# Reading a minibinder interface against a Bacteroidota response regulator

The target is a response regulator from Bacteroidota, or possibly one domain of it: MYRNTTAAKTLNCITDIKLIMDKNRIVLLADDDEDDRFIFQEALADVDPSVVFFSSNNGCEALERLGTRGFSPDIIFMDINMPVMNGIECLKKIKESKNYNKIPVIMYSTSGNDDARQECINLGANGFIQKPFSMMKMRDEIKNAMDSLSE

The starting design is a 90-residue minibinder: SLERLRRLYRKLGVAPNFQRFVEELFAELVRQYGAEYQPQIVFVFSQLLKQVRDELRAKGRRISADDISDSVKRDFARRMRAKVAEVLAE

The two are predicted to dock like this:
Amino acid sequence: MYRNTTAAKTLNCITDIKLIMDKNRIVLLADDDEDDRFIFQEALADVDPSVVFFSSNNGCEALERLGTRGFSPDIIFMDINMPVMNGIECLKKIKESKNYNKIPVIMYSTSGNDDARQECINLGANGFIQKPFSMMKMRDEIKNAMDSLSE
Amino acid sequence: SLERLRRLYRKLGVAPNFQRFVEELFAELVRQYGAEYQPQIVFVFSQLLKQVRDELRAKGRRISADDISDSVKRDFARRMRAKVAEVLAE
Repeated sequence: MYRNTTAAKTLNCITDIKLIMDKNRIVLLADDDEDDRFIFQEALADVDPSVVFFSSNNGCEALERLGTRGFSPDIIFMDINMPVMNGIECLKKIKESKNYNKIPVIMYSTSGNDDARQECINLGANGFIQKPFSMMKMRDEIKNAMDSLSE
Repeated sequence: SLERLRRLYRKLGVAPNFQRFVEELFAELVRQYGAEYQPQIVFVFSQLLKQVRDELRAKGRRISADDISDSVKRDFARRMRAKVAEVLAE
């Protein structure tokens, strides 16, 4: 079905995004550190190259993206220490929302502090990853989280 | 590798005397394990520097302070040596 107007170009852009999102798993990472986002994306691509990856620099950007029509990630990885809106604040807002509270949120932090981990679980986080010191462990953690989506 | 680590210092604002300490330790570990392991060693440095920054912030201190104590440097070195050994044994 062909379209050749300005509206048709816009519809084709939206349709292309919808087809990608309907066909493949969608991951959103919120993390303010450019290197950590790059490392995560590389590890994710090694685990499942068909995944569609999106990232945000802070909790506010993540919430803004979630509010975008047609965007529905299958899983969110959320760094705790971010400017503007940190990951715990963002987790609370996601889990209090009837629109987003069913999306799995995996917290992703440099610290493995038991108090922070327990707080995140109490707020409804679906998992907690301490940022690993190797790519092999990073891939393992991401694979475990992605595999849990099939349950 | 070393360039990525230097970009990280600048991004984090690591104090010059701590940068020199980190670079000496990096060179030591590269000599010990071999140049082929530089990417893994850099990765460990990157993650540990961020942890130390966060730990200092929690105590109201900055990794950019020009009076970073010898105990912080010794603890960093101990943790680096241990973590590099662990990662490279995988």

The site combines an acidic patch on the target (Asp33, Asp35, Asp36) with a loop running from Lys131 to Ser134, which includes the aromatic Phe133. Ile39, Thr110, Met136 and Lys137 also belong to it.

The binder approaches mainly with helix 3, whose Phe43, Val44, Gln47, Leu48 and Gln51 gather around target Phe133, joined by Lys83 and Val87 from helix 4. Binder Lys11 and Lys50 face the acidic patch.

All structures and binding outcomes here are predictions, with no measured affinities behind them. Each round mutates the reference, meaning the leading design at that point, and is compared with it.

## Round 1: V87S

V87S is disfavored by the calculation. On helix 4, binder Val87 rests against target Phe133 and Ser134, whereas serine only grazes them. Binder Gln51 also loses its packing against target Thr110. A small polar side chain probably covers the aromatic ring less well.

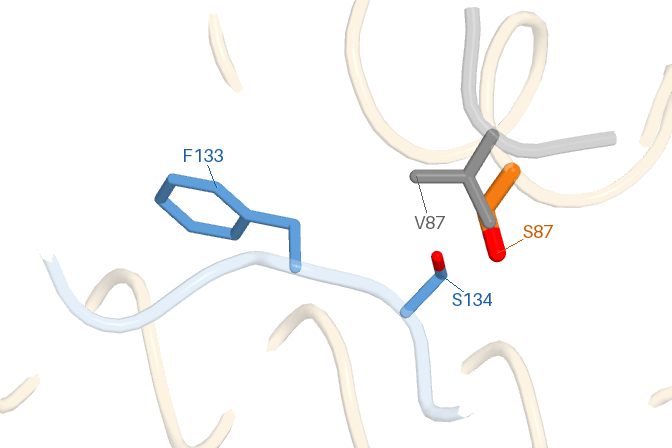
V87S beside target Phe133 and Ser134, with the old side chain gray, the new one orange and target residues blue. The close-ups each come from a single predicted structure, whose polar contacts are dashed; the description keeps to bonds found in a majority of the models.

## Round 2: V44Y

With V44Y, the modelled interface deteriorates sharply. Binder Val44, on helix 3, lies against target Phe133, and the tyrosine variant yields no reliable binding arrangement. The larger ring may simply not fit.

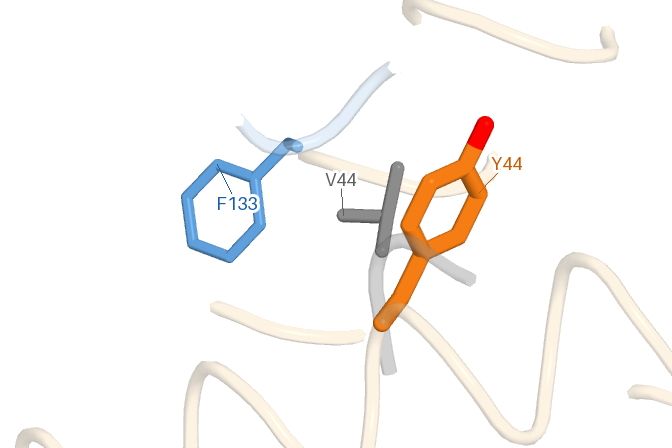
V44Y with target Phe133.

## Round 3: R4K

R4K leaves the prediction essentially unchanged, and the reference stays. Binder Arg4, on helix 1, only brushes target Asp35 and Ile39, and lysine makes no lasting contact. Exchanging positive side chains at this fringe seems to matter little.

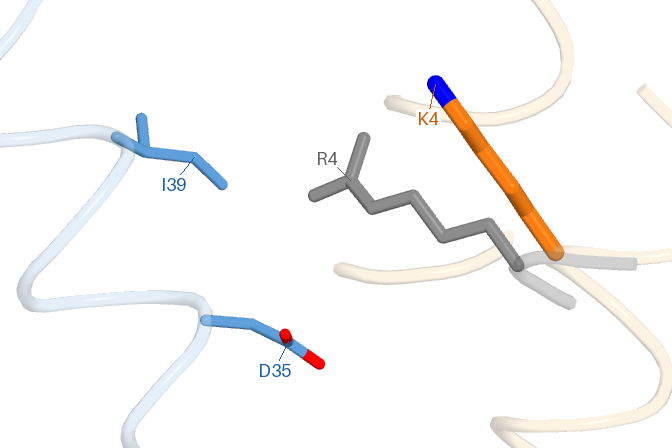
R4K with target Asp35 and Ile39.

## Round 4: K83V and E90W

K83V with E90W comes out far behind in the prediction. In the reference, binder Lys83 leans on target Phe133, while Glu90, at the binder's tail, hydrogen-bonds to Ser134 and touches Met136. The variant cannot be placed with confidence, and this round cannot apportion the blame.

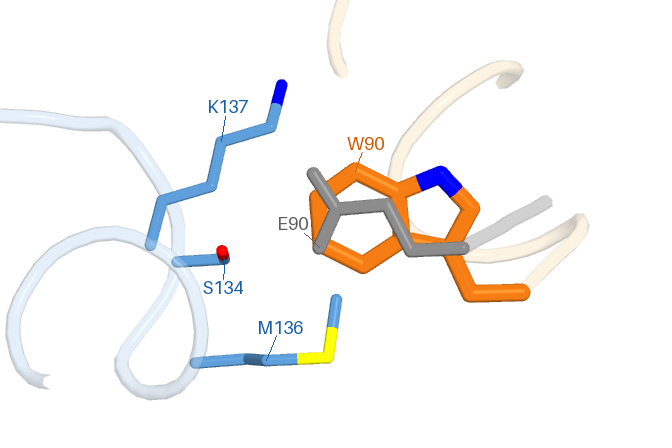
E90W with target Ser134, Met136 and Lys137.

## Round 5: Q47Y

Q47Y makes the design much less likely to bind, by the model. Binder Gln47, on helix 3, hydrogen-bonds to the backbone of target Pro132 and lies along Phe133. No dependable complex emerges with tyrosine, whose rigid ring may be unable to reproduce that bond.

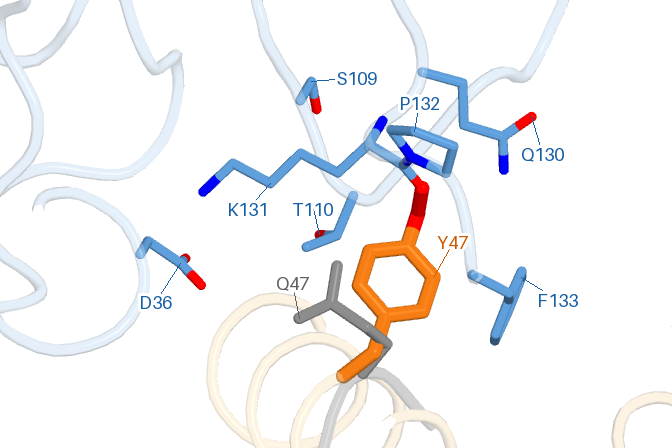
Q47Y amid target residues including Asp36, Pro132 and Phe133.

## Round 6: K83L and V87L

The calculation disfavors K83L with V87L. Binder Leu83 still meets target Phe133, as lysine did, but Leu87 keeps only Ser134 and loses the ring. Binder Glu90 also lets go of target Ser134 and Met136. Together, the leucines may disturb how the end of helix 4 sits.

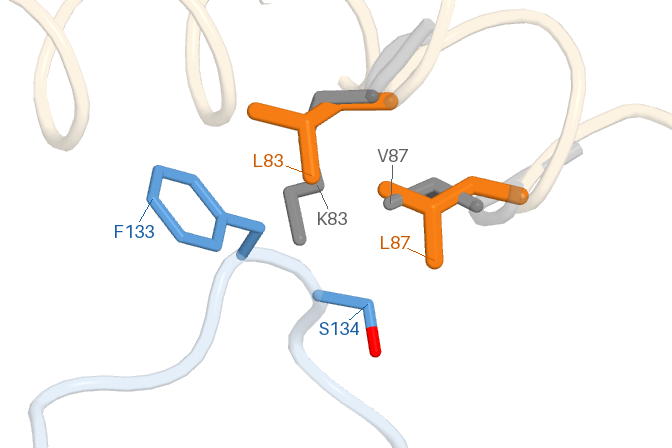
V87L and K83L with target Phe133 and Ser134.

## Round 7: Q47F and D54T

The modelled interface deteriorates badly under Q47F and D54T, with no trustworthy placement of the binder. The pair replaces helix 3 residues that hydrogen-bond to the target: Gln47 to the Pro132 backbone, and Asp54 to Thr110. The result echoes Q47Y, though D54T may contribute.

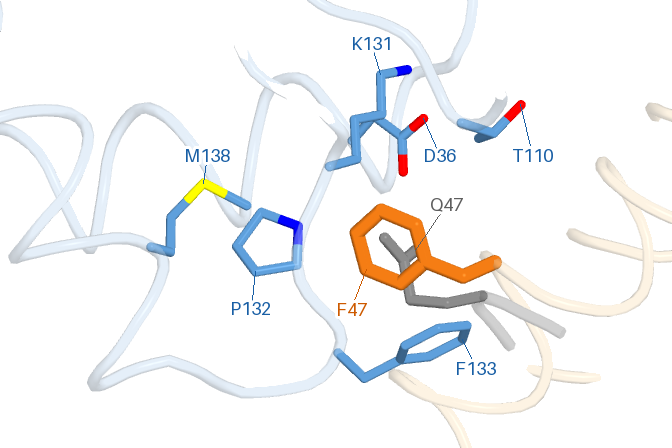
Q47F amid target residues including Asp36, Pro132 and Phe133.

## Round 8: Q51W and V87L

Q51W with V87L falls far behind in the prediction. Binder Gln51 hydrogen-bonds to the backbone of target Thr110 and nestles against Thr110 and Phe133, while Val87 touches Phe133 and Ser134. The variant's binding mode is uncertain. Crowding around the ring is plausible, but neither mutation is tested alone.

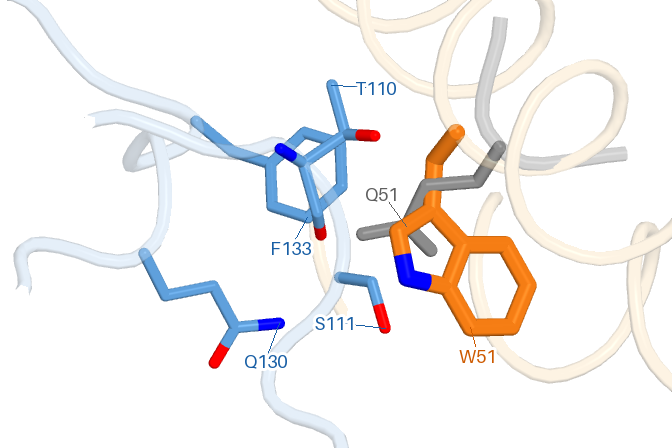
Q51W with target Thr110, Ser111, Gln130 and Phe133.

## Round 9: Q47R and K50R

Q47R with K50R is favored by the calculation and becomes the reference. Binder Arg47 preserves glutamine's bond to the target Pro132 backbone and its contact with Phe133, and adds a salt bridge to Asp36 and packing against Lys131. Arginine's long chain and charged tip appear suited to spanning the loop and the acidic patch.

Binder Arg50 pairs with target Asp33 and Asp35, where lysine paired with Asp33 and Asp36. This round alone cannot divide the credit.

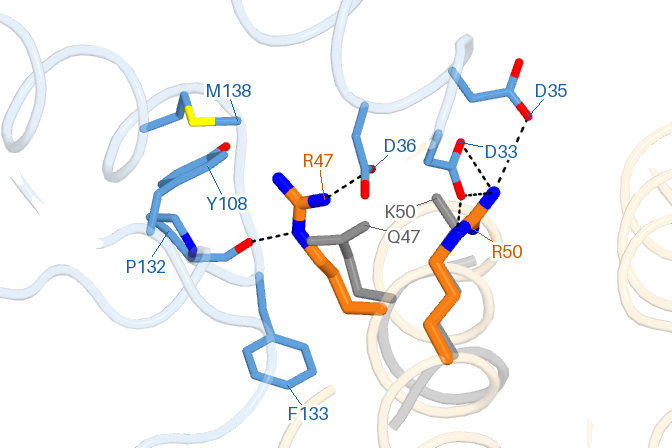
Q47R and K50R amid target residues including Asp33, Asp35, Asp36, Pro132 and Phe133.

## Round 10: E86N and E90R

By the model, E86N with E90R is far less likely to bind. In the current reference, binder Glu86 on helix 4 and Glu90 form salt bridges with target Lys137, and Glu90 also touches Met136. Neither replacement holds a contact, although binder Gln51 gains packing against target Phe133. Removing negative charge and adding positive charge near a lysine is a likely cause.

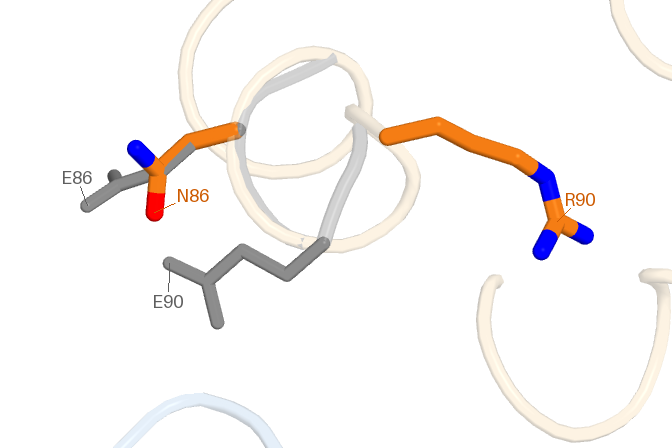
E90R and E86N, with the old binder overlaid on the new pose and no target residue near enough to draw.

## Round 11: L48A and E86Y

L48A with E86Y is strongly disfavored by the calculation. Binder Tyr86 gives up glutamate's salt bridge to target Lys137, and a new bridge from binder Arg50 to target Asp36 does not compensate. Position 48 on helix 3 only skims target Phe133 with either side chain, though alanine might weaken the binder's own packing.

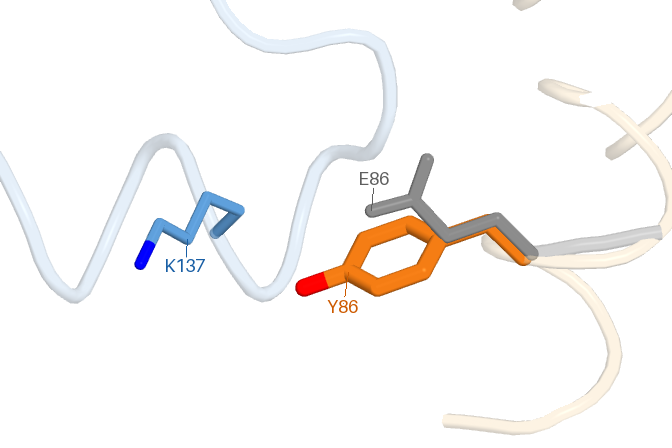
E86Y with target Lys137.

## Round 12: K11H

K11H comes out behind in the prediction. From helix 1, binder Lys11 forms salt bridges with target Asp33 and Asp35, while histidine scarcely reaches Asp33. Being shorter and mostly uncharged at neutral pH, it is probably a poorer partner for this patch.

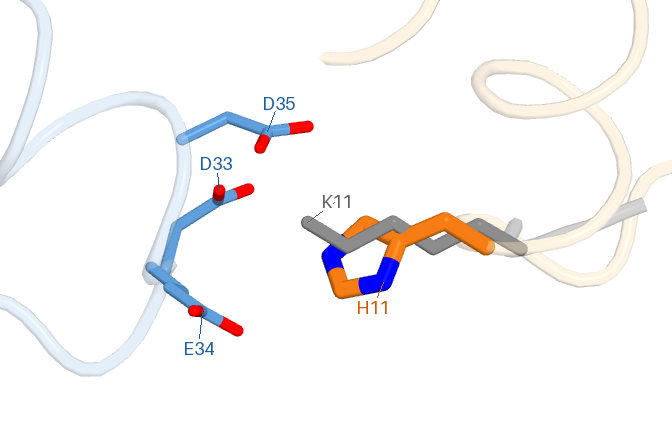
K11H with target Asp33, Glu34 and Asp35.

## Round 13: R47G

R47G makes the modelled interface deteriorate severely. The binder's links from Arg47 to target Asp36, Lys131 and Pro132 vanish, leaving glycine a faint contact with Phe133. The binder shifts, and its Lys11 loses target Asp33. Arginine seems to anchor the arrangement, and glycine may also loosen the helix.

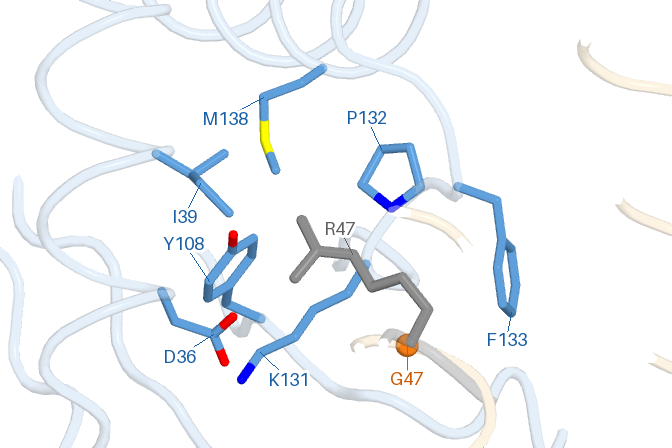
R47G amid target residues including Asp36, Lys131, Pro132 and Phe133.

## Round 14: K83V and A85P

K83V with A85P comes out ahead in the prediction, and both mutations enter the reference. On helix 4, binder Val83 keeps lysine's contact with target Phe133, while neither alanine nor proline at 85 engages the target consistently. Binder Gln51 gains packing against Phe133.

These modest contact changes do not fully explain the gain or show which mutation supplies it. Valine's acceptance here does cast suspicion on E90W in round 4, although the background differs.

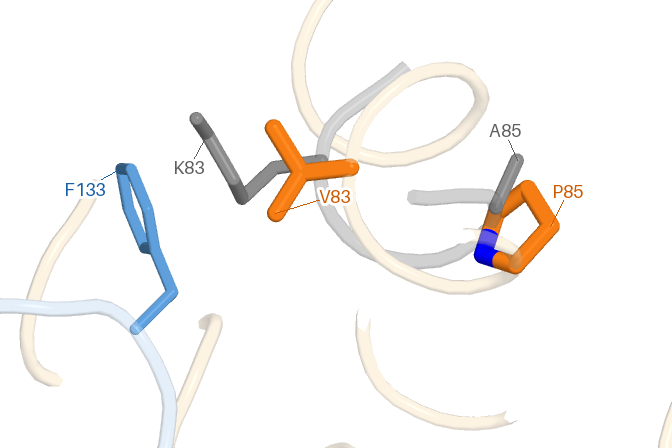
K83V and A85P with target Phe133.

## Round 15: F43L and R47L

The calculation heavily disfavors F43L with R47L and finds no convincing complex. Binder Phe43, on helix 3, normally spans target Ile39, Phe133 and Ser134. Leucine offers less surface there, and at 47 its side chain can neither pair with target Asp36 nor hydrogen-bond to Pro132. Either loss could matter.

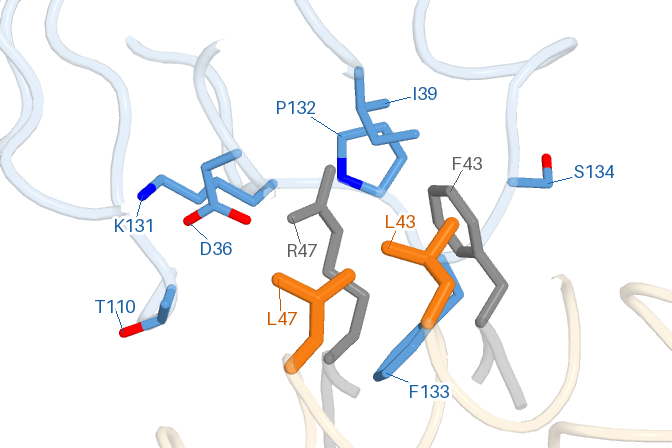
R47L and F43L amid target residues including Asp36, Ile39, Pro132 and Phe133.

## Round 16: R50K

With R50K, the modelled interface improves, giving a new reference. Restoring the binder's original lysine moves its salt bridges from target Asp33 and Asp35 back to Asp33 and Asp36. Charge is unchanged, so geometry may make the difference. The reversal suggests that Q47R drove the gain in round 9.

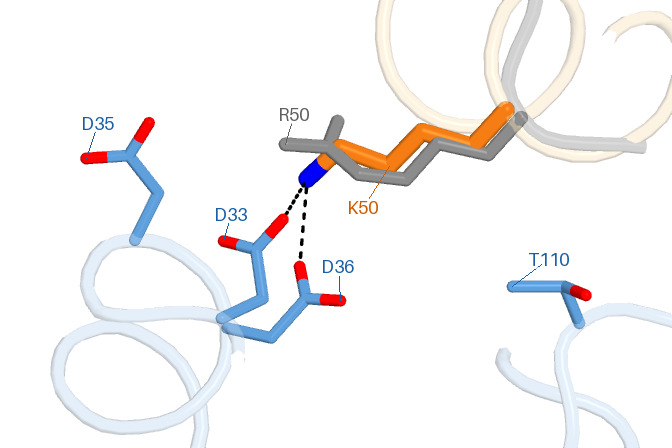
R50K with target Asp33, Asp35, Asp36 and Thr110.

## Round 17: F43Q and V44L

F43Q with V44L leaves the design much less likely to bind, by the model. Binder Gln43 retains target Ile39 but loses Phe133 and Ser134, while Leu44 still touches Phe133. Elsewhere, target Asp35 trades binder Lys11 for Arg4, and binder Arg47 loses its packing against target Pro132. The missing aromatic ring is a plausible cause, though V44L is not separated from it.

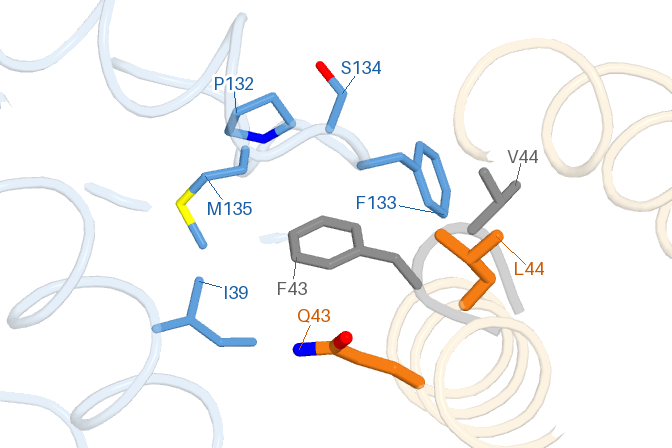
F43Q and V44L amid target residues including Ile39, Phe133 and Ser134.

## The resulting design

The best design overall is the reference from round 16: SLERLRRLYRKLGVAPNFQRFVEELFAELVRQYGAEYQPQIVFVFSRLLKQVRDELRAKGRRISADDISDSVKRDFARRMRAVVPEVLAE

It carries Q47R, K83V and A85P. It comes out far ahead of the starting design in the prediction, with a confidently modelled interface.

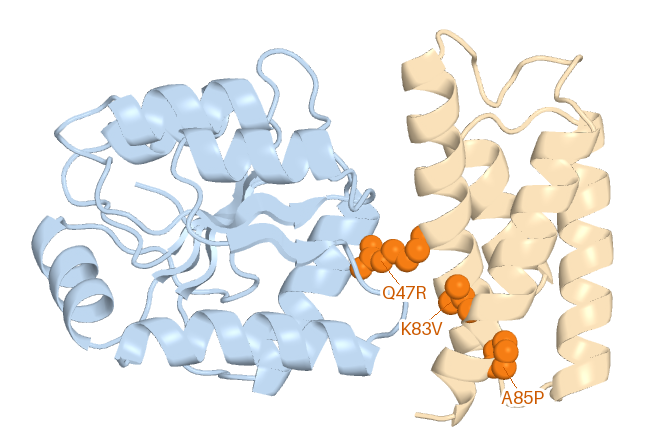
The final complex, with the target pale blue, the binder pale orange and side chains that differ from the start as orange spheres.

## What this target wants from a binder

The predictions favor a close-fitting, largely nonpolar pocket around target Phe133, formed by binder Phe43, Val44, Leu48, Val83 and Val87. Tyrosine at 44 and serine at 87 are each disfavored alone. The evidence for keeping Phe43 and Leu48, and for adopting Val83 and Pro85, comes from paired mutations.

Toward the target's acidic patch, the calculation prefers long, positive side chains: lysine at binder positions 11 and 50, and arginine at 47, where it also bonds to the target Pro132 backbone. Every variant with an aromatic residue, leucine or glycine at 47 fares much worse.

Around the edges, the favored designs keep binder Gln51 and Asp54 as hydrogen-bond partners for target Thr110, with Asp54 also reaching Asn81 in the final model. They also keep acidic residues at 86 and 90 near target Lys137, although only Glu90 holds that salt bridge at the end. These positions, too, are tested only in pairs. Overall, the predictions argue against adding bulky rings around Phe133 or removing the charges that complement the target on either side of it.